# Editing a minibinder against EagT6

The target is EagT6 from Pseudomonas aeruginosa.

Target sequence: MTLYRLHEADLEIPDAWQDQSINIFKLPASGPAREASFVISRDASQGDAPFADYVARQLENAEKQLPGFKLHKRWDINIHGHAAVLLDYQWQREGRDLMLRQVFIERRPAVLITTLTTTPADLPHHEPAWKQAMQTLVPRPTPS

Starting binder sequence: GSNTMRIDFLDEDGNFLFVLLVSSKEPLSLETARRLIERVKEQFEDVASAEVFLDGKTYRYTADGKFEEVQ

Predicted starting complex, target first:
Amino acid sequence: MTLYRLHEADLEIPDAWQDQSINIFKLPASGPAREASFVISRDASQGDAPFADYVARQLENAEKQLPGFKLHKRWDINIHGHAAVLLDYQWQREGRDLMLRQVFIERRPAVLITTLTTTPADLPHHEPAWKQAMQTLVPRPTPS
Amino acid sequence: GSNTMRIDFLDEDGNFLFVLLVSSKEPLSLETARRLIERVKEQFEDVASAEVFLDGKTYRYTADGKFEEVQ
């Protein structure tokens, strides 16, 4: 049994249950920028791999699956003692340029992933609100 | 089966909202995609449909919960 915390409630769940939760937020239009989305997801596929190898695999998967993939930025950062990587990358869908800003945060039993979906032109307009939210992100300690 | 898939989420006008790149230690399936899409629709009511890219094929998730291969 593991304590599981929702925004609204806490409960204990069996250890064998797999958490498939996704949190999805809509960022309202900001100046000339259209609405964007901010998604929090979990990926348990790291296993015993070093975090750098996990991130390299995610980049490879994105490059294989996203047409017009172009990496703009990679920063290795630390978030409250957790290794983390920020990636900005562009891709194209139906003739439109899209931009993803992902932050992968190493955490057991699953990597915590935040993904901002916007466009290259809109990213600067959403960045202040994104930064405010990310500055408050505190991963809970992994039980040992 | 493939251990990765891509899901594009669309509004009722067919406009792109966001994408999920899914990875797993186990092979992924359309059933896994369906459960994910239904969960996303519960949390983000703008989502009306989705496109799933799995094993080199593209599937359209329709409002009645069925997949149609589109390529």
């Amino acid at each position: 049994m593991t304590l599981y915390r929702l925004h609204e409630a806490d409960l204990e769940i069996p250890d064998a249950w797999q958490d498939q939760s996704i949190n999805i937020f809509k960022l309202p239009a900001s100046g000339p920028a259209r609405e964007a989305s901010f998604v929090i997801s979990r990926d348990a596929s790291q296993g015993d791999a070093p975090f750098a190898d996990y991130v390299a695999r995610q980049l490879e998967n994105a490059e294989k699956q996203l047409p017009g993939f172009k990496l703009h930025k990679r920063w290795d950062i630390n978030i409250h003692g957790h290794a983390a990587v920020l990636l900005d990358y562009q891709w194209q869908r139906e003739g439109r340029d899209l931009m993803l800003r992902q932050v992968f945060i190493e955490r057991r039993p699953a990597v915590l992933i935040t993904t901002l979906t916007t466009t290259p032109a809109d990213l600067p307009h959403h960045e202040p609100a994104w930064k405010q939210a990310m500055q408050t992100l505190v991963p809970r300690p992994t039980p040992s | 089966g493939s251990n990765t898939m891509r899901i594009d989420f669309l509004d009722e006008d067919g406009n792109f909202l966001f994408v999920l790149l899914v990875s797993s230690k186990e092979p992924l399936s359309l059933e896994t995609a369906r459960r994910l899409i239904e969960r996303v629709k519960e949390q983000f009511e703008d989502v009306a449909s989705a496109e799933v890219f799995l094993d080199g094929k593209t599937y359209r998730y329709t409002a009645d919960g069925k997949f149609e291969e589109v390529q």

All structures and binding outcomes here are a model's predictions, not measurements.

## T4Y

The first mutant places tyrosine on binder strand 1, where T4 only grazes target N61 and Q65. It ranks about level with the starting design, which remains the incumbent.

Y4 rests against both helix residues, and binder L17 gains a backbone hydrogen bond to target S37. However, binder R6 loses a backbone hydrogen bond to target Q65, binder L21 loses contact with the same glutamine, and binder R39 loses its bond to target Q20. The gains and losses probably cancel.

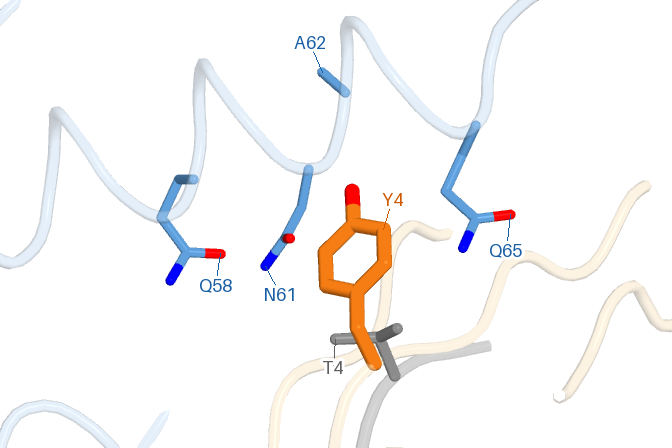
T4Y, with the old side chain in gray, the new one in orange, and target Q58, N61, A62 and Q65 in blue. These views use one predicted model apiece and draw its polar contacts as dashes; the text goes by what most predictions agree on, which may be fewer bonds.

## Q43K

On binder helix 1, Q43 hydrogen-bonds to the backbone of target I22. Replacing it with lysine leaves predicted binding essentially unchanged, and the incumbent stays.

K43 gives up that bond and lies against target I24, while binder L20 and V40 pick up contacts with I22. This looks like an even trade of a polar interaction for nonpolar packing.

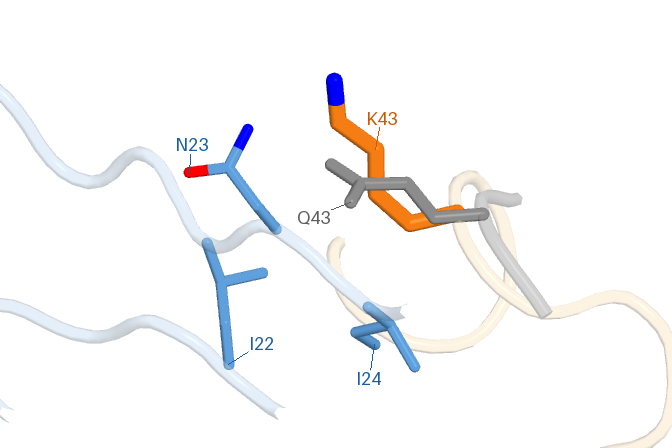
Q43K beside target I22, N23 and I24.

## R39K

Lysine next replaces R39, a residue of the same binder helix that leans on target Q20 and hydrogen-bonds to its backbone. The ranking hardly moves, so the edit is set aside.

K39 only brushes target I22, which binder L20 now also contacts. Since the Q20 interactions disappear without an evident penalty, they may contribute little.

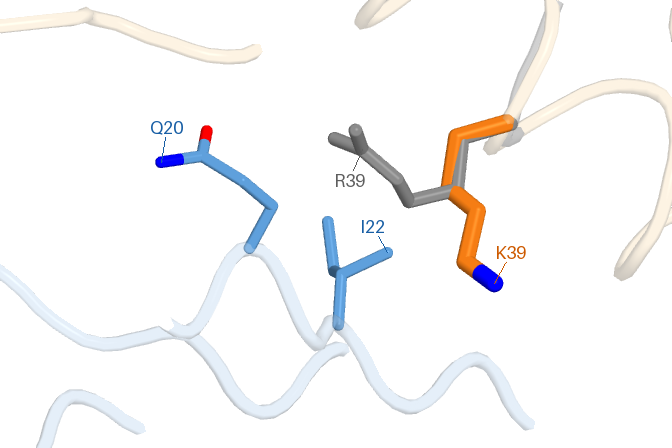
R39K with target Q20 and I22.

## F16D

This mutant puts aspartate in a binder loop, where F16 nestles among target W91, R93, L98 and T117. It ranks far worse and is discarded.

The model cannot place the mutant reliably, so its contacts are unknown. Aspartate might seem a partner for R93, but the likely effect is to remove a broad nonpolar surface and leave a charge in largely hydrophobic surroundings.

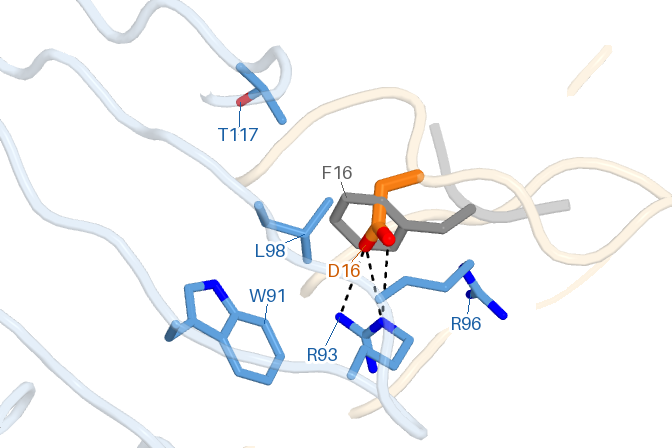
F16D among target W91, R93, R96, L98 and T117.

## V19Y

Binder V19, on strand 2, sits against target W91 and L100. Changing it to tyrosine is predicted to weaken binding, and the incumbent keeps valine.

No dependable bound arrangement emerges. Valine is compact, nonpolar and well suited to a strand, whereas tyrosine's ring and hydroxyl may be hard to accommodate here.

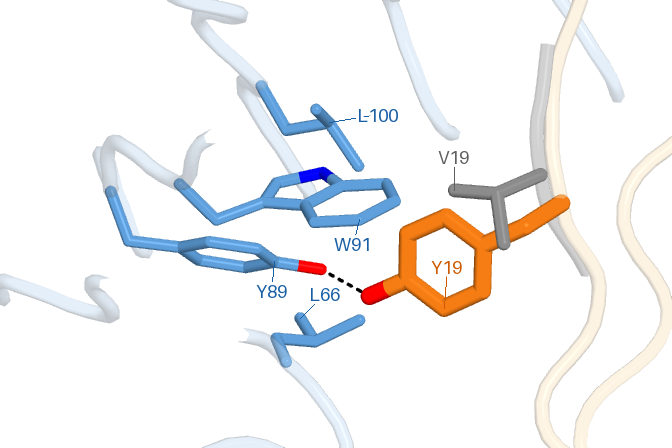
V19Y near target L66, Y89, W91 and L100.

## R6N/L17H/L36M

Three binder residues change together, to asparagine, histidine and methionine respectively. R6, on strand 1, hydrogen-bonds with target Q65 and lies along Q65, L66 and W91, close to the positive charge of target R93. L17, on strand 2, skims target S37 and T117, and L36, on helix 1, touches target I22. The combination ranks far below the incumbent and is dropped.

Its position on the target is uncertain. Shortening the well-connected R6 is a plausible cause, but none of these edits is tested alone.

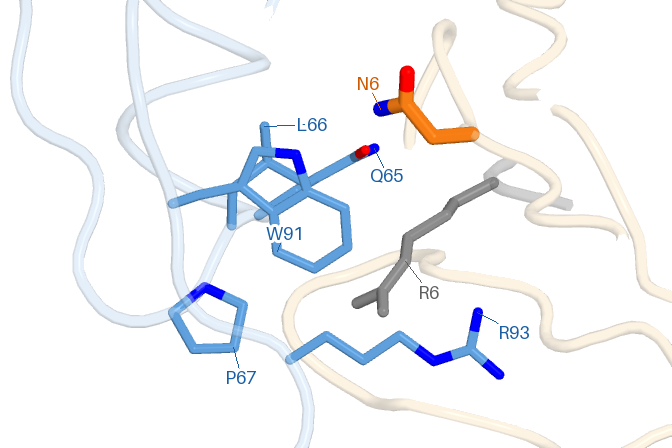
The R6N edit with target Q65, L66, P67, W91 and R93.

## L17N/V19W/Q43S

Here asparagine replaces binder L17, which lightly touches target S37 and T117. Tryptophan replaces V19 against target W91 and L100, and serine replaces Q43 at the backbone of target I22. Predicted binding weakens sharply, and no edit is retained.

There is no trustworthy complex to inspect. Crowding by tryptophan would agree with the V19Y result, although the other edits may share responsibility.

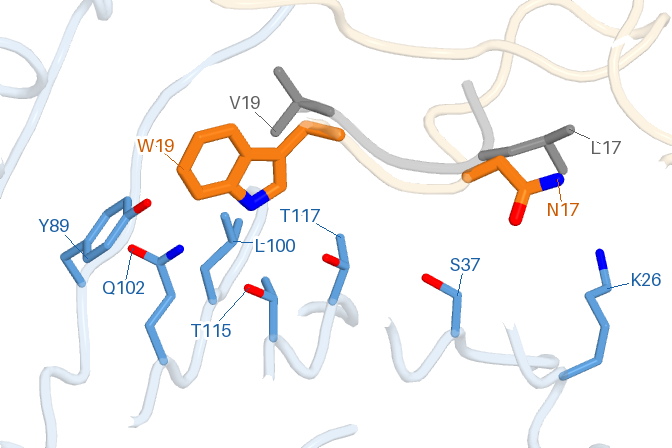
V19W and L17N with target K26, S37, Y89, L100, Q102, T115 and T117.

## R39S

Binder R39, with its packing and hydrogen bond at target Q20, now becomes serine. This mutant ranks slightly better and becomes the incumbent.

S39 makes no persistent contact with the target, so the contacts do not explain the gain. Together with R39K, the result suggests that the link to Q20 is dispensable.

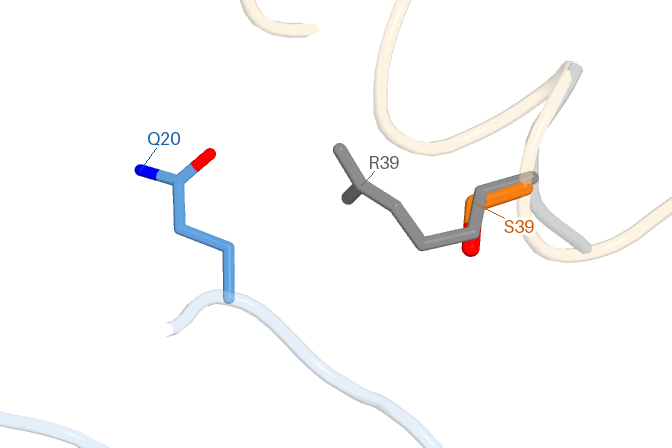
R39S and target Q20.

## F16S

In the incumbent carrying R39S, serine replaces binder F16, removing the ring that meets target W91, R93, L98 and T117. The ranking falls steeply, and phenylalanine stays.

The model finds no convincing placement. Because serine is neutral, charge alone is unlikely to explain the earlier F16D result; loss of the ring's packing fits both.

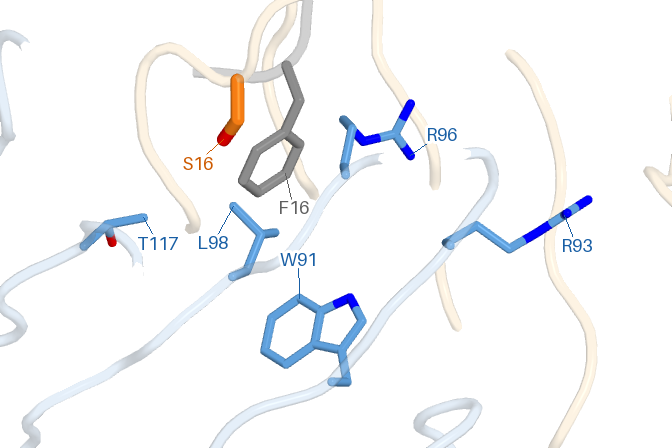
F16S surrounded by target W91, R93, R96, L98 and T117.

## F16Y

Tyrosine adds a hydroxyl to the ring of binder F16, at the same patch of target W91, R93, L98 and T117. The edit is predicted to weaken binding greatly and is not kept.

Again the bound geometry is unresolved. Aromatic character appears insufficient, perhaps because the hydroxyl lacks room or a hydrogen-bond partner. All three substitutions are consistent with a snug site that favors a nonpolar ring of phenylalanine's size.

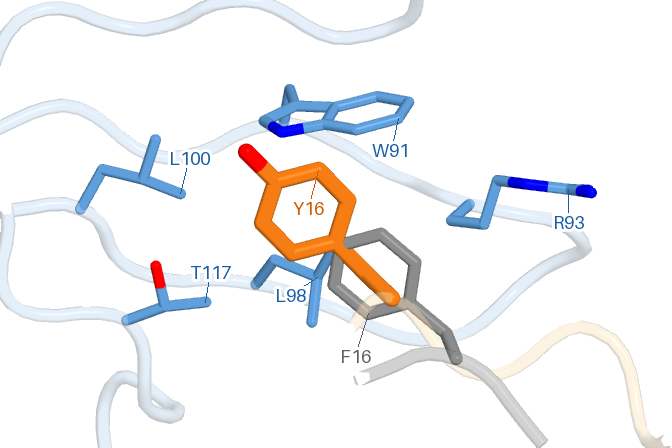
F16Y alongside target W91, R93, L98, L100 and T117.

## V19Q

Glutamine takes the place of binder V19, next to target W91 and L100. This mutant ranks far worse, leaving the incumbent in place.

Its contacts cannot be assigned with confidence, but burying an amide against these hydrophobic residues would probably be costly. Glutamine, tyrosine and tryptophan are all larger than valine and all carry a polar group, so size and polarity may both matter.

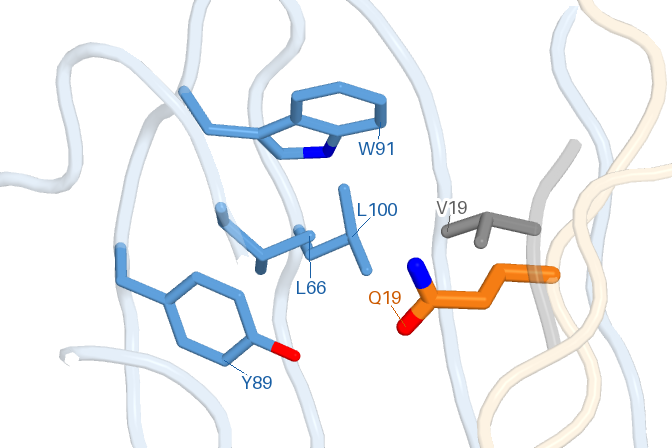
V19Q with target L66, Y89, W91 and L100.

## F44D

Binder F44, in the loop after helix 1, rests on target I24 and K26. Substituting aspartate is predicted to strengthen binding, and the edit joins R39S in a new incumbent.

D44 still touches I24 and forms a salt bridge with K26, which also pairs with binder D46. Charge complementarity probably accounts for the improvement. The same substitution ranks far worse at binder position 16, showing how much an edit depends on its surroundings.

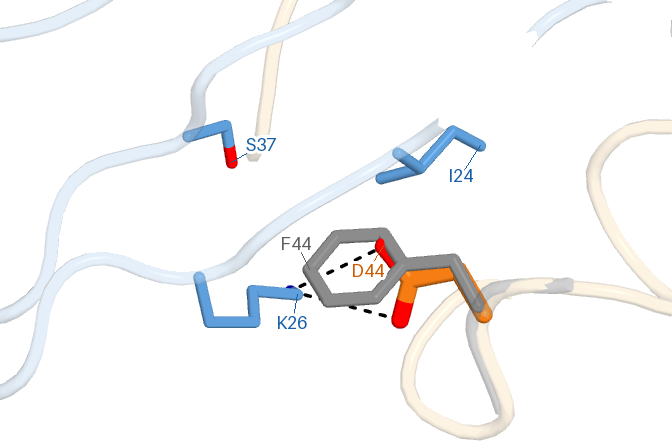
F44D beside target I24, K26 and S37.

## T4F

Phenylalanine replaces binder T4, which in this incumbent contacts target N61. The two designs rank about the same, so threonine is retained.

F4 reaches target N61 and Q65, while binder K25 gains contact with target A44 and binder Q43 with target I24. In exchange, binder R6 loses a backbone hydrogen bond to Q65, and binder L21 loses its packing against target A62 and Q65. As with T4Y, a ring here seems to gain contacts at its neighbors' expense.

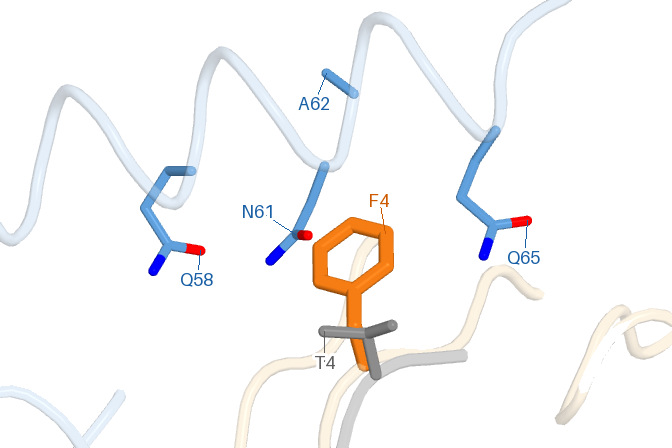
T4F near target Q58, N61, A62 and Q65.

## V40A/Q43K/T62S

On binder helix 1, alanine replaces V40, which contacts target I24, and lysine replaces Q43, which bonds to the backbone of target I22. Serine replaces T62, a binder strand 4 residue with no lasting target contact. The mutant ranks slightly better, and all three edits are carried forward.

A40 only grazes I22 and I24, K43 both keeps the backbone bond and lies against I24, and S62 stays out of steady contact. Alanine may make room for lysine, but no single edit can be credited: Q43K alone makes no clear difference in the starting design.

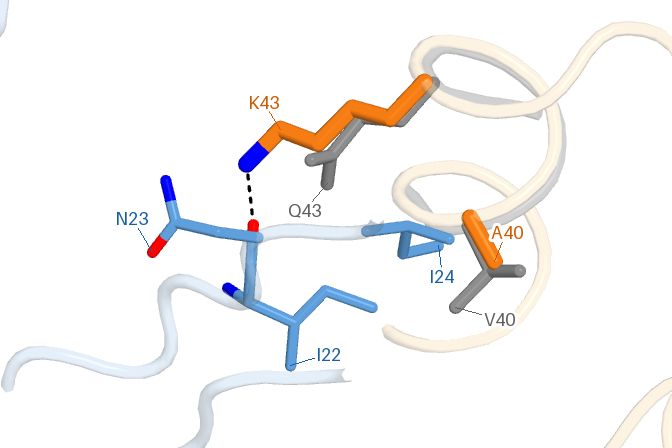
Q43K and V40A with target I22, N23 and I24.

## R39S/V40A/Q43K/F44D/T62S

The best design overall carries these five edits. It ranks far better than the start, although its predicted interface is only moderately confident.

Final binder sequence: GSNTMRIDFLDEDGNFLFVLLVSSKEPLSLETARRLIESAKEKDEDVASAEVFLDGKTYRYSADGKFEEVQ

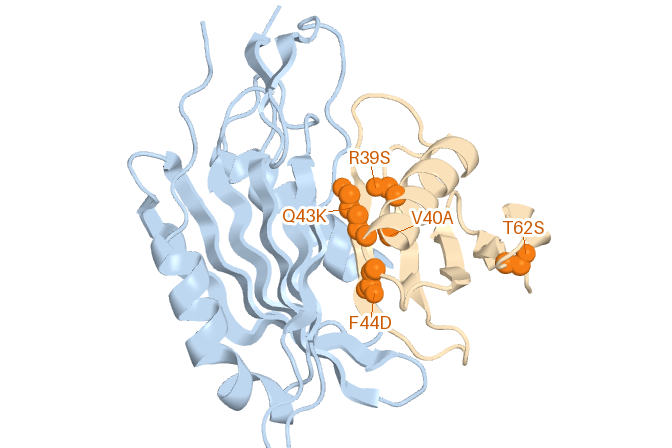
The whole final complex, with the target in pale blue, the binder in pale orange, and side chains that differ from the start as orange spheres.

## What EagT6 wants from a binder

The predictions favor closely fitting nonpolar side chains around target W91: phenylalanine at binder position 16 and compact valine at 19. Binder F18 extends this surface across target I24, S37, V39 and T117. Binder R6, L21 and S23 engage the region from target Q58 to L66, and binder D8 and E51 form salt bridges with target R93. These supporting roles rest on modelled contacts, since none of those residues is edited alone.

Near target K26, the predictions favor aspartate at binder position 44. They mildly favor serine at 39, and alanine at 40 with lysine at 43 and serine at 62 as a set. Aromatic rings at binder position 4 bring no net predicted benefit. The changes to avoid are charged or hydroxyl-bearing replacements for F16 and larger, more polar replacements for V19.